The target was the ATP synthase epsilon chain from Prochlorococcus marinus.

Target sequence: MSLTLRVLAPDQSVFDGTAEEVILPSTTGLIGILPGHISLVTALDIGVMRVRTNGAWNSIALMGGFAEVEADDVTVLVNGAELGDSIDATTAEAELEQAKAKVSQMEGQEPSTEKIKAQQTFNRARARVQATK

Starting nanobody, numbered sequentially rather than by an antibody scheme: QVQLVESGGGLVQAGASLRLSCAASGSIDESEAFYFGWYRQAPGKQRELVAAIQNNDGAINYADSVKGRFTISRDRAKNMVYLQMNSLKPEDTAVYYCNFKEYSPTDTEESWGQGTQVTVSS

In silico complex, binder last:
Amino acid sequence: MSLTLRVLAPDQSVFDGTAEEVILPSTTGLIGILPGHISLVTALDIGVMRVRTNGAWNSIALMGGFAEVEADDVTVLVNGAELGDSIDATTAEAELEQAKAKVSQMEGQEPSTEKIKAQQTFNRARARVQATK
Amino acid sequence: QVQLVESGGGLVQAGASLRLSCAASGSIDESEAFYFGWYRQAPGKQRELVAAIQNNDGAINYADSVKGRFTISRDRAKNMVYLQMNSLKPEDTAVYYCNFKEYSPTDTEESWGQGTQVTVSS
């Protein structure tokens, strides 16, 4: 048995095929999806989705969205996605360090649009680095 | 590191029942996402998932070939995972393995037992 998986961003299909196992970055925590999983609809965090195909794991950085699991069909609809293999790890690490420094410099400041944006940039950068590993 | 030891296998006739047990030991963090699974491998075939039970959402998975006949359960207090196998068929003959898998964004940590033989005679 296997899963049918589609990962859809606004302008492209990032993955369309079969999978043995999927790990989703749900807002409630990581969720493993195996064949025979019960029906599920969940919101997804900015984070890393992992997909096992042909015995090997691959990672996809997700910029938040939703997933639906129904009868071994997994549909992931996200605001943005990048295959881990397409991300330059050195560049992603540098961007993460810059984003982390920005968040640290704003620690203790009152809530603001700038602080929220800095945190989101950090979350995206962290997901992109995690996806390269 | 989680360690797993299976027991309860044996030789039975078609239509009989068996209950497999898996004793888990080591550090299990109930706040992390993980599952316990039962896999089986018949001679000349690939290892296949039979049943799984997840801690995060409580989901239980069964292979189509065992639905309605097998039941997976977990006793958290005893760190035991069970596979109740009813209405056994010769096609269920295999080595059954207990599996523990813990998820992280960058890795998946896995532990396997040594396996227990189940043989179903016709």
């Amino acid at each position: 048995m296997s899963l049918t998986l589609r990962v859809l961003a606004p302008d492209q299909s990032v993955f369309d095929g079969t999978a043995e196992e999927v790990i989703l970055p749900s807002t409630t925590g990581l969720i493993g999806i195996l064949p025979g999983h019960i029906s599920l609809v969940t919101a997804l965090d900015i984070g890393v989705m992992r997909v096992r195909t042909n015995g090997a794991w691959n990672s996809i950085a997700l910029m938040g969205g939703f997933a639906e699991v129904e009868a071994d069909d997994v549909t992931v609809l996200v605001n943005g996605a990048e295959l881990g293999d397409s991300i330059d790890a050195t560049t992603a690490e540098a961007e993460l360090e810059q984003a982390k420094a920005k968040v640290s410099q704003m620690e203790g400041q009152e809530p603001s649009t700038e602080k929220i944006k800095a945190q989101q940039t950090f979350n995206r950068a962290r997901a992109r680095v995690q996806a390269t590993k | 590191q989680v360690q797993l030891v299976e027991s309860g296998g044996g030789l039975v006739q078609a239509g009989a029942s068996l209950r497999l047990s898996c004793a888990a030991s080591g550090s299990i963090d109930e706040s992390e996402a993980f599952y316990f699974g039962w896999y089986r491998q018949a001679p000349g075939k690939q290892r296949e998932l039979v049943a799984a039970i997840q801690n995060n959402d409580g989901a239980i998975n069964y292979a189509d070939s065992v639905k309605g006949r097998f039941t997976i359960s977990r006793d958290r207090a005893k760190n035991m995972v069970y596979l109740q196998m009813n209405s056994l068929k010769p096609e269920d003959t295999a080595v059954y393995y207990c599996n523990f898998k813990e998820y992280s964004p960058t890795d998946t940590e896995e532990s396997w037992g040594q396996g227990t033989q189940v043989t179903v005679s016709s």

Nothing was measured at the bench, so every structure and binding effect here is a model's prediction.

The first mutant was N56G+T108P. In the nanobody's CDR2, N56 had hydrogen-bonded to the backbone of target L30, while T108 in CDR3 had hydrogen-bonded to target R50 and rested against target W57. The predicted effect was a looser hold on the target. The model could not place this mutant reliably. Losing both side-chain hydrogen bonds may have hurt, as may the effect of glycine and proline on loop shape. The starting design remained the current lead.

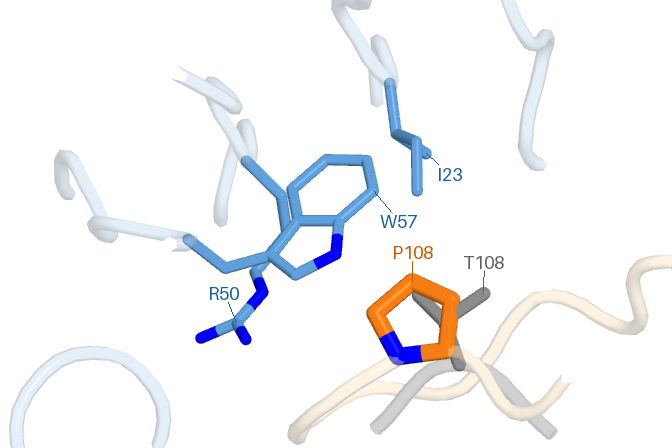
T108P beside target I23, R50 and W57, with the old side chain in gray, the new one in orange and target residues in blue. Only one of the repeated predictions is pictured each time, with dashes for its possible hydrogen bonds; the text goes by what most predictions agree on, which may be fewer bonds.

Next came I60T+T106A. Binder I60 had only grazed target G36 and I38, whereas T106 in CDR3 had sat against target Q130 and K133. Judged against the current lead, the pair gave weaker predicted binding. A106 kept no steady contact, binder N61 lost its hydrogen bond to the backbone of target P35, and binder T108 left target W57. Since T60 grazed the same residues as before, trimming 106 seemed the likelier cause.

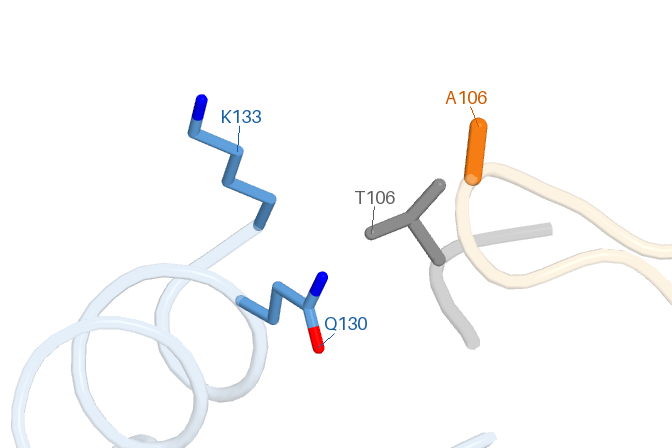
T106A with target Q130 and K133.

S104D changed a CDR3 serine that had brushed target L30 and R50. The model flagged a possible affinity loss. Aspartate stayed just as peripheral and formed no salt bridge with target R50. Binder P105 picked up target L30, while binder T108 lost target W57. Perhaps the loop shifted to accommodate an unpaired charge.

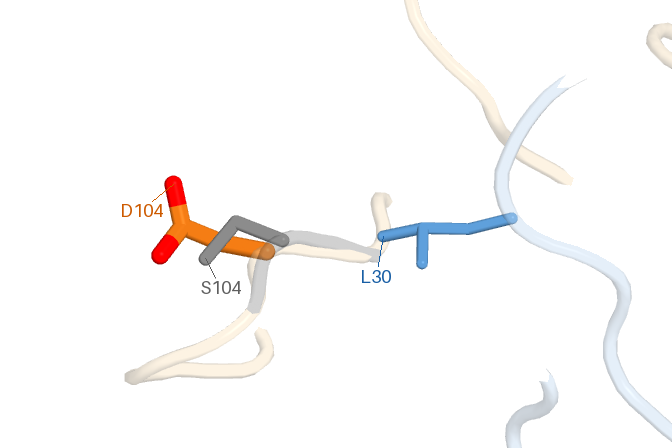
S104D next to target L30.

In Q54N+Y103N, both original residues had touched target G32, with Q54 also hydrogen-bonding to its backbone. Y103 had additionally covered target I23 and L30 and hydrogen-bonded to target E21. With the current lead as the baseline, predicted affinity fell sharply. No trustworthy complex emerged. Asparagine is shorter than glutamine and cannot replace an aromatic ring on a hydrophobic patch, so either mutation could have been responsible.

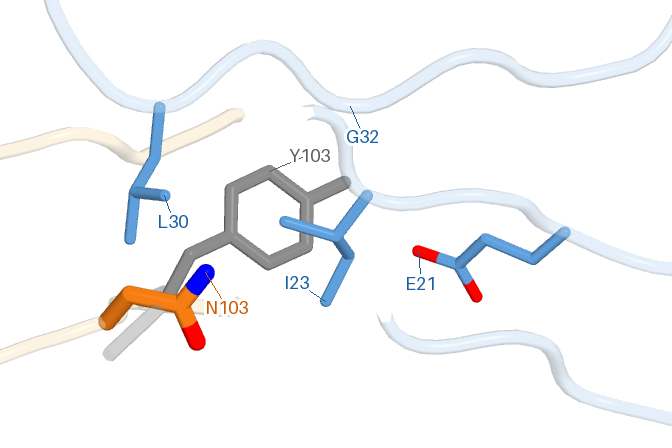
Y103N laid onto the earlier design's pose, with target E21, I23, L30 and G32.

T108E replaced the threonine that had hydrogen-bonded to target R50 and leaned on target W57. Per the model, it probably left recognition intact. Glutamate formed a salt bridge with R50 and both packed against and hydrogen-bonded to W57. The cost of stripping water from a carboxylate may have cancelled these gains, and the mutation was not kept.

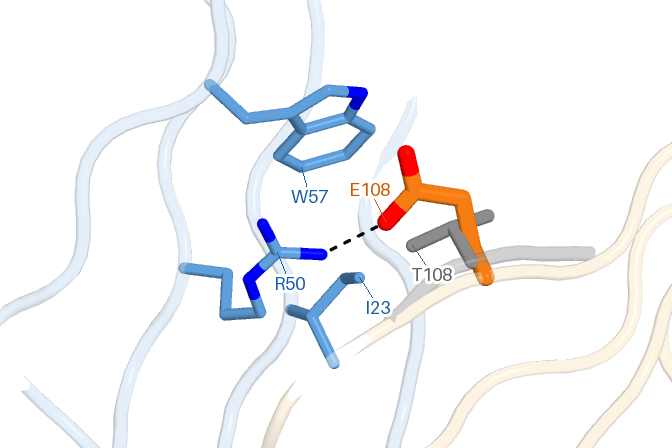
T108E among target I23, R50 and W57.

A33S+D57L altered a CDR1 alanine that had touched target L30 and a CDR2 aspartate that had hydrogen-bonded to target H37. The modelled hold was tighter, and this became the current lead. S33 kept the packing and added a hydrogen bond to the backbone of target L30, while L57 settled against target T28, I31 and L40. Binder N56 gained packing on target T28 and hydrogen bonds to T28 and the G29 backbone, although binder T108 left target W57. Covering a largely hydrophobic patch and satisfying backbone groups could both have helped.

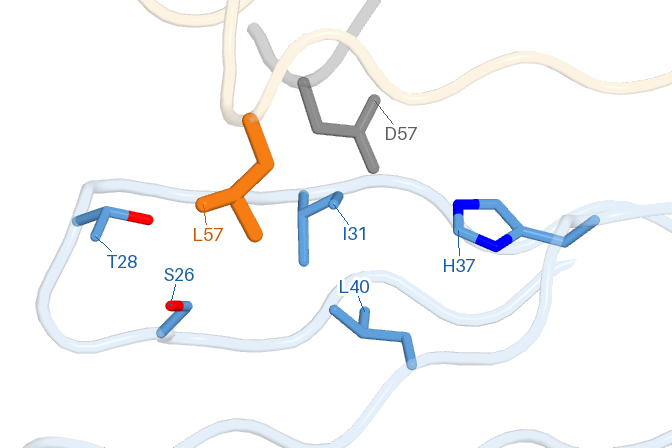
D57L with target S26, T28, I31, H37 and L40.

K101Q+P105Y changed two CDR3 residues. K101 had formed a salt bridge with target E21 while lying near the like charge of target R52, and P105 had rested on target Q130. Compared with the current lead, computed binding was greatly diminished. Q101 hardly reached E21, whereas Y105 touched target L30, V48 and Q130. The broader packing apparently could not make up for losing the salt bridge, proline's rigidity, or both.

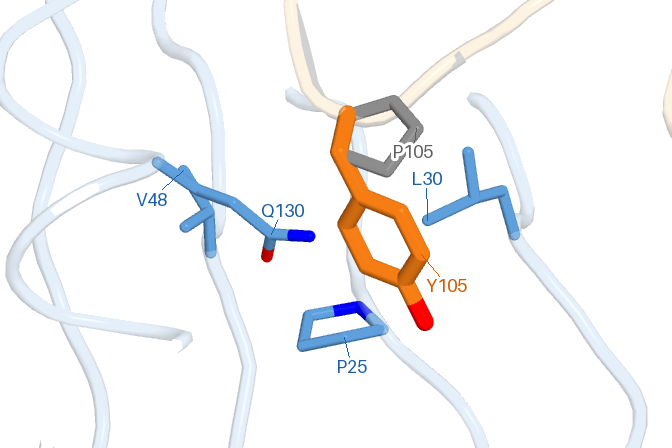
P105Y with target P25, L30, V48 and Q130.

I60V shortened a CDR2 residue whose backbone, in the current lead, hydrogen-bonded to the backbone of target I38. The prediction flagged it as possibly neutral for affinity. Valine preserved the bond, as one would expect for a contact that does not use the side chain. The current lead kept its isoleucine.

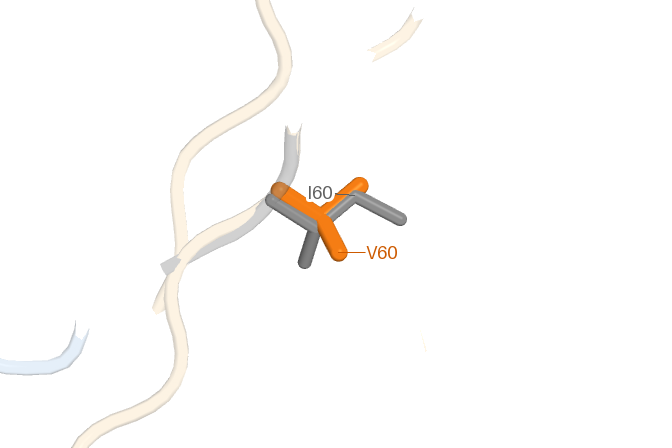
I60V, with no target residue near enough to be drawn.

N61S replaced a CDR2 asparagine that had hydrogen-bonded to the backbone of target L34 and P35 and packed against target G36 and H37. Relative to the current lead, it raised predicted affinity, and it was carried forward. Serine only skimmed those same residues, so the contacts did not explain the gain. Possibly a smaller side chain let the neighbouring backbone sit more comfortably against this target loop.

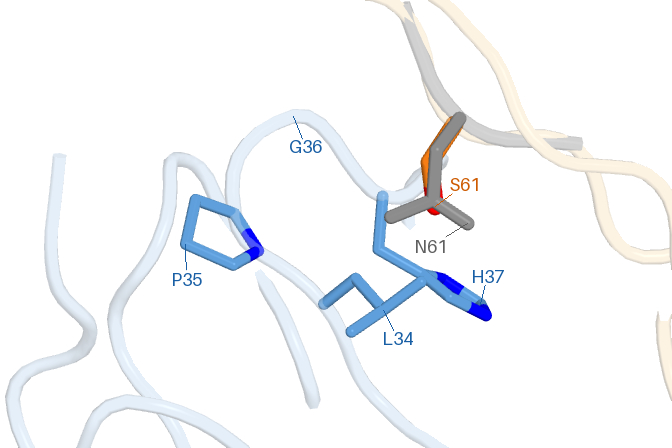
N61S beside target L34, P35, G36 and H37.

S33T+T106G came next. Binder S33 had packed against target L30 and hydrogen-bonded to its backbone, and T106 had contacted target Q130 and K133. According to the model, the pair probably impaired recognition severely. The placement was too uncertain to read contacts from. An extra methyl might have crowded position 33, while glycine would have removed the side chain at 106 and could have loosened CDR3.

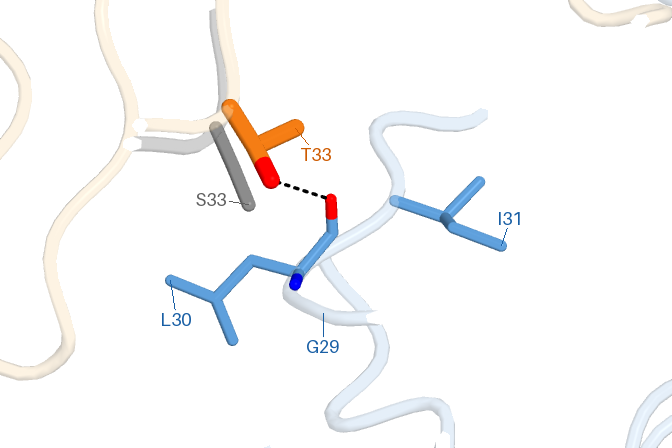
S33T with target G29, L30 and I31.

D107Y changed a CDR3 residue that had hydrogen-bonded to target R50 through its own backbone. The predicted grip was looser. That bond survived and binder T108 regained target W57, but binder N56 lost its packing on target T28. Tyrosine added no contact of its own, and removing a negative charge near target R50 may have been the cost.

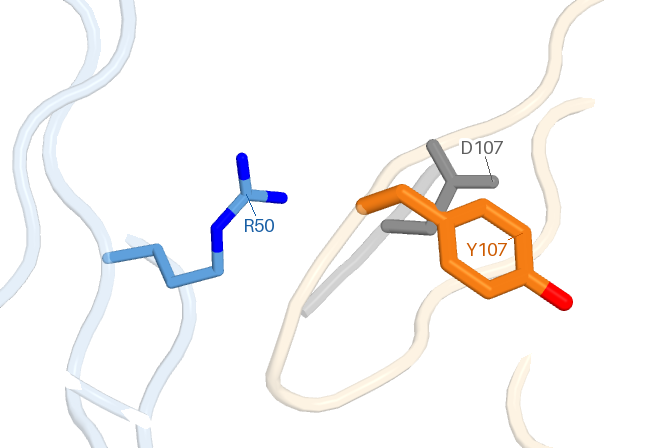
D107Y next to target R50.

In Y35M+A59G, the CDR1 tyrosine had lain against target L34 and the CDR2 alanine against target H37. Judged against the current lead, the pair improved predicted binding, and both mutations were adopted. M35 reached target G32 as well as L34, while G59 made only glancing contact with target H37 and I38. Binder Q54 gained packing on target I31, but binder N56 lost its contacts with target T28 and G29. Flexible methionine may have fitted this surface better than a rigid ring, or glycine may have let CDR2 settle differently. Neither was tested alone.

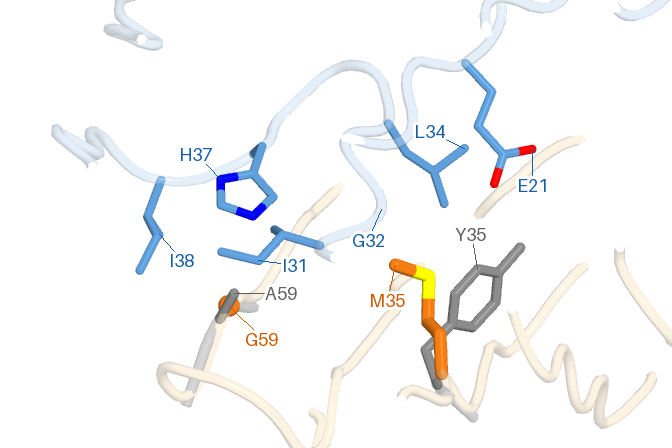
Y35M+A59G with target E21, I31, G32, L34, H37 and I38.

Q54W replaced a glutamine that by then hydrogen-bonded to the backbone of target L30 and G32 and touched target I31. It was flagged for a possible drop in predicted affinity. Tryptophan lay against target G32, L34 and H37 without those hydrogen bonds. Binder S61 gained a bond to the backbone of target H37, but binder M35 lost target G32 and L34. The bulky ring seemed to take over methionine's space while giving up glutamine's polar contacts.

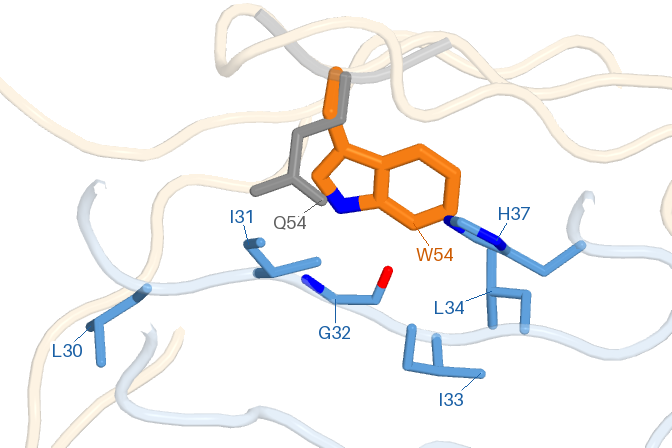
Q54W among target L30, I31, G32, I33, L34 and H37.

S61T+S104N enlarged two lightly engaged serines, S61 near target L34 through H37 and S104 near target L30 and R50. Taking the current lead as the baseline, computed affinity dropped. T61 pressed against target L34, G36 and H37, N104 remained peripheral, and binder M35 lost target G32. This fitted a preference for small residues at both positions, without showing which mattered here.

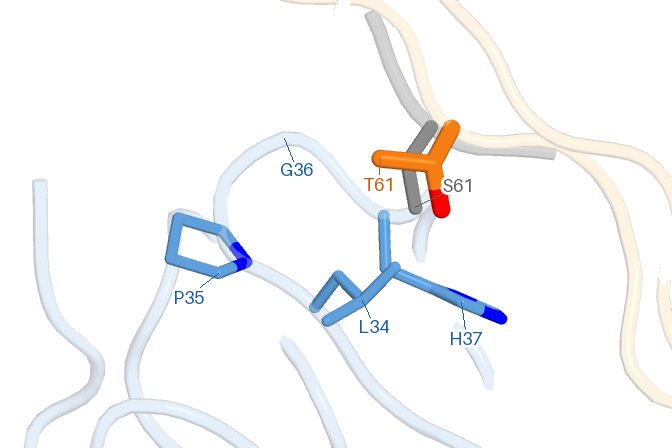
S61T with target L34, P35, G36 and H37.

I60T+Y103W followed. Binder I60 had paired backbone to backbone with target I38, and Y103 had hydrogen-bonded to target E21 while covering target I23, L30 and G32. Per the model, recognition was probably unchanged, and the current lead stayed. T60 kept the backbone bond. W103 retained I23 and G32 but not L30 or the E21 bond, and binder M35 and Q54 lost their packing on target G32 and I31, respectively. A larger aromatic face may have offset those losses.

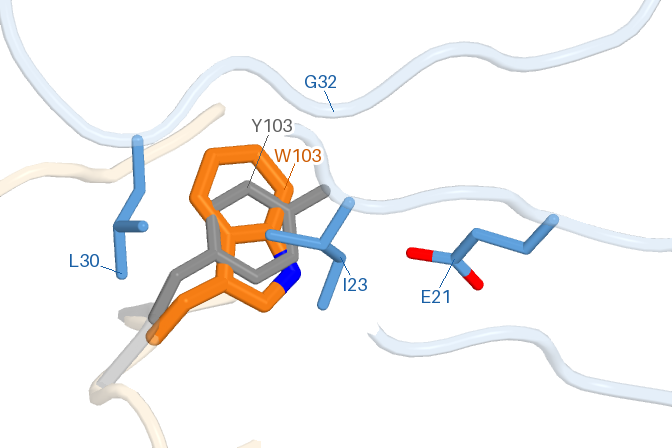
Y103W with target E21, I23, L30 and G32.

I60S+T106D changed the residue paired with the backbone of target I38 and the threonine resting on target Q130 and K133. The modelled hold loosened. S60 still made the backbone bond, but D106 left both partners and only brushed target R50. As with T106A, lost packing at 106 looked the more plausible cause, though position 60 changed in both mutants.

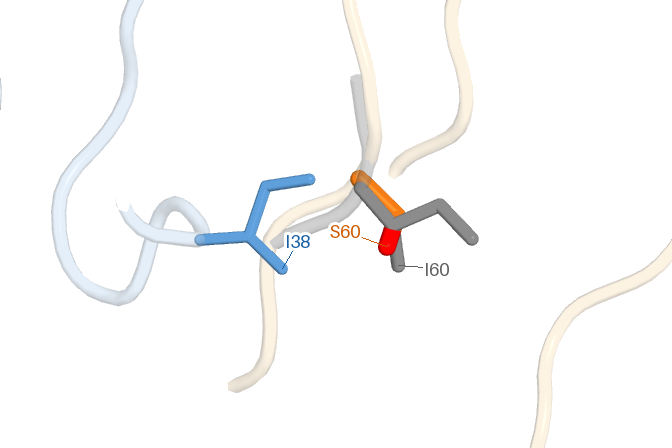
I60S next to target I38.

S61D put a charge where serine had skimmed target L34 through H37. Against the current lead, predicted binding was far weaker. Aspartate packed against target G36 and H37 and hydrogen-bonded to the I38 backbone. However, the backbone bonds from binder I60 to target I38 and from binder Y62 to target G36 disappeared, and binder Q54 left target I31. The side chain seemed to have gained its contacts by disrupting more valuable backbone pairing.

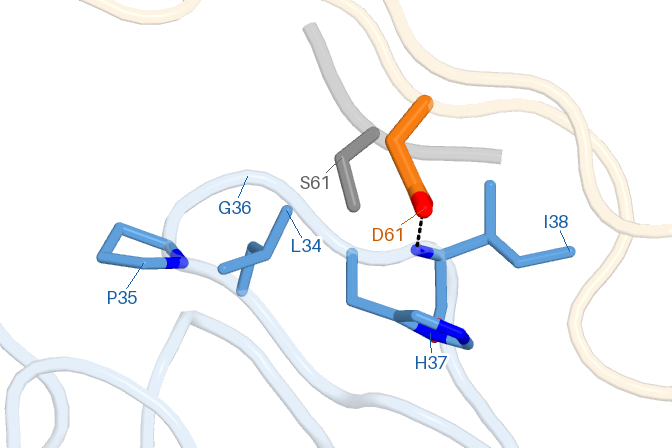
S61D with target L34, P35, G36, H37 and I38.

S33T+G58R altered the serine bonded to the backbone of target L30 and a CDR2 glycine that had scarcely reached target I38. The model flagged a possible loss of affinity. T33 kept serine's hydrogen bond and packing, and R58 only grazed target H37 and I38, so the contacts offered no clear explanation. Crowding at 33 or the loss of glycine's backbone freedom at 58 could have contributed.

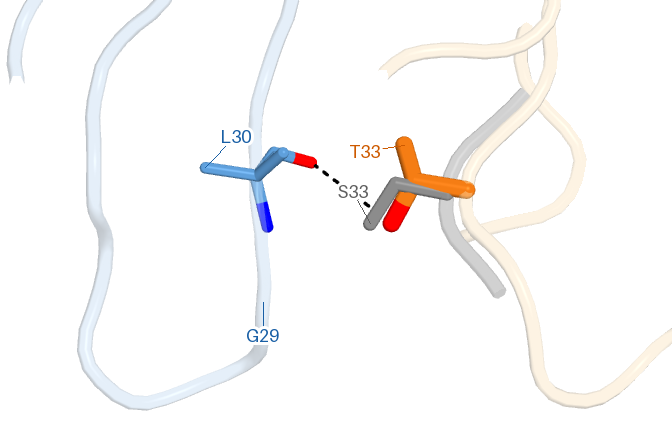
S33T beside target G29 and L30.

The best design overall carried A33S+Y35M+D57L+A59G+N61S. It was predicted to bind far better than the starting nanobody, with a confidently modelled interface.

Final sequence: QVQLVESGGGLVQAGASLRLSCAASGSIDESESFMFGWYRQAPGKQRELVAAIQNNLGGISYADSVKGRFTISRDRAKNMVYLQMNSLKPEDTAVYYCNFKEYSPTDTEESWGQGTQVTVSS

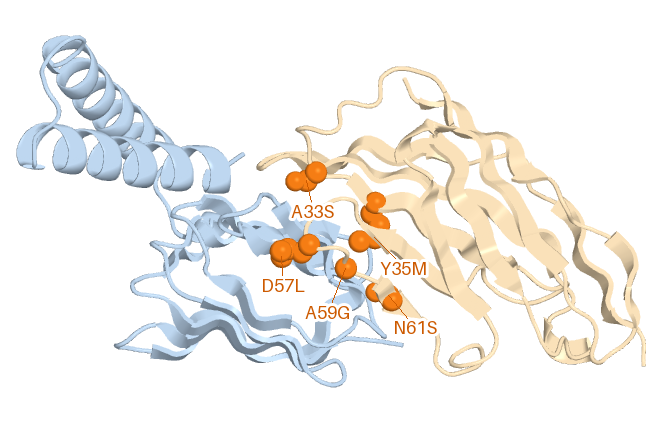
The whole final complex, with the target in pale blue, the binder in pale orange and side chains that differ from the start as orange spheres.

The predictions favored a binder that met the exposed backbone of target L30 and G32 with polar side chains, here S33, Q54 and N56. Around these they favored nonaromatic hydrophobic residues, with binder L57 on target T28 and I31, and binder M35 and framework L49 on target L34. The mutations at 33, 35, 57 and 59 arrived in pairs, so their individual shares remained unknown.

Along target G36 to I38, the model favored backbone pairing through binder I60 and Y62, with a small serine between them. Position 60 tolerated valine, whereas asparagine and especially aspartate at 61 fared worse than serine despite touching more of the target.

In CDR3, the favored arrangement was lysine at 101 for target E21, an aromatic ring at 103 over target I23 and G32, and binder P105 and T106 against the target's C-terminal end, though this evidence came from double mutants. Binder D107 and T108 held target R50, and glutamate served about equally well at 108.

The predictions argued against tryptophan at 54, aspartate at 61 or 104, and tyrosine at 107. Every mutant with threonine at 33 or a replacement for T106 also fell behind, always alongside another mutation. On this target, added side-chain contacts did not by themselves mean better predicted binding, particularly when they displaced hydrogen bonds to the target's backbone.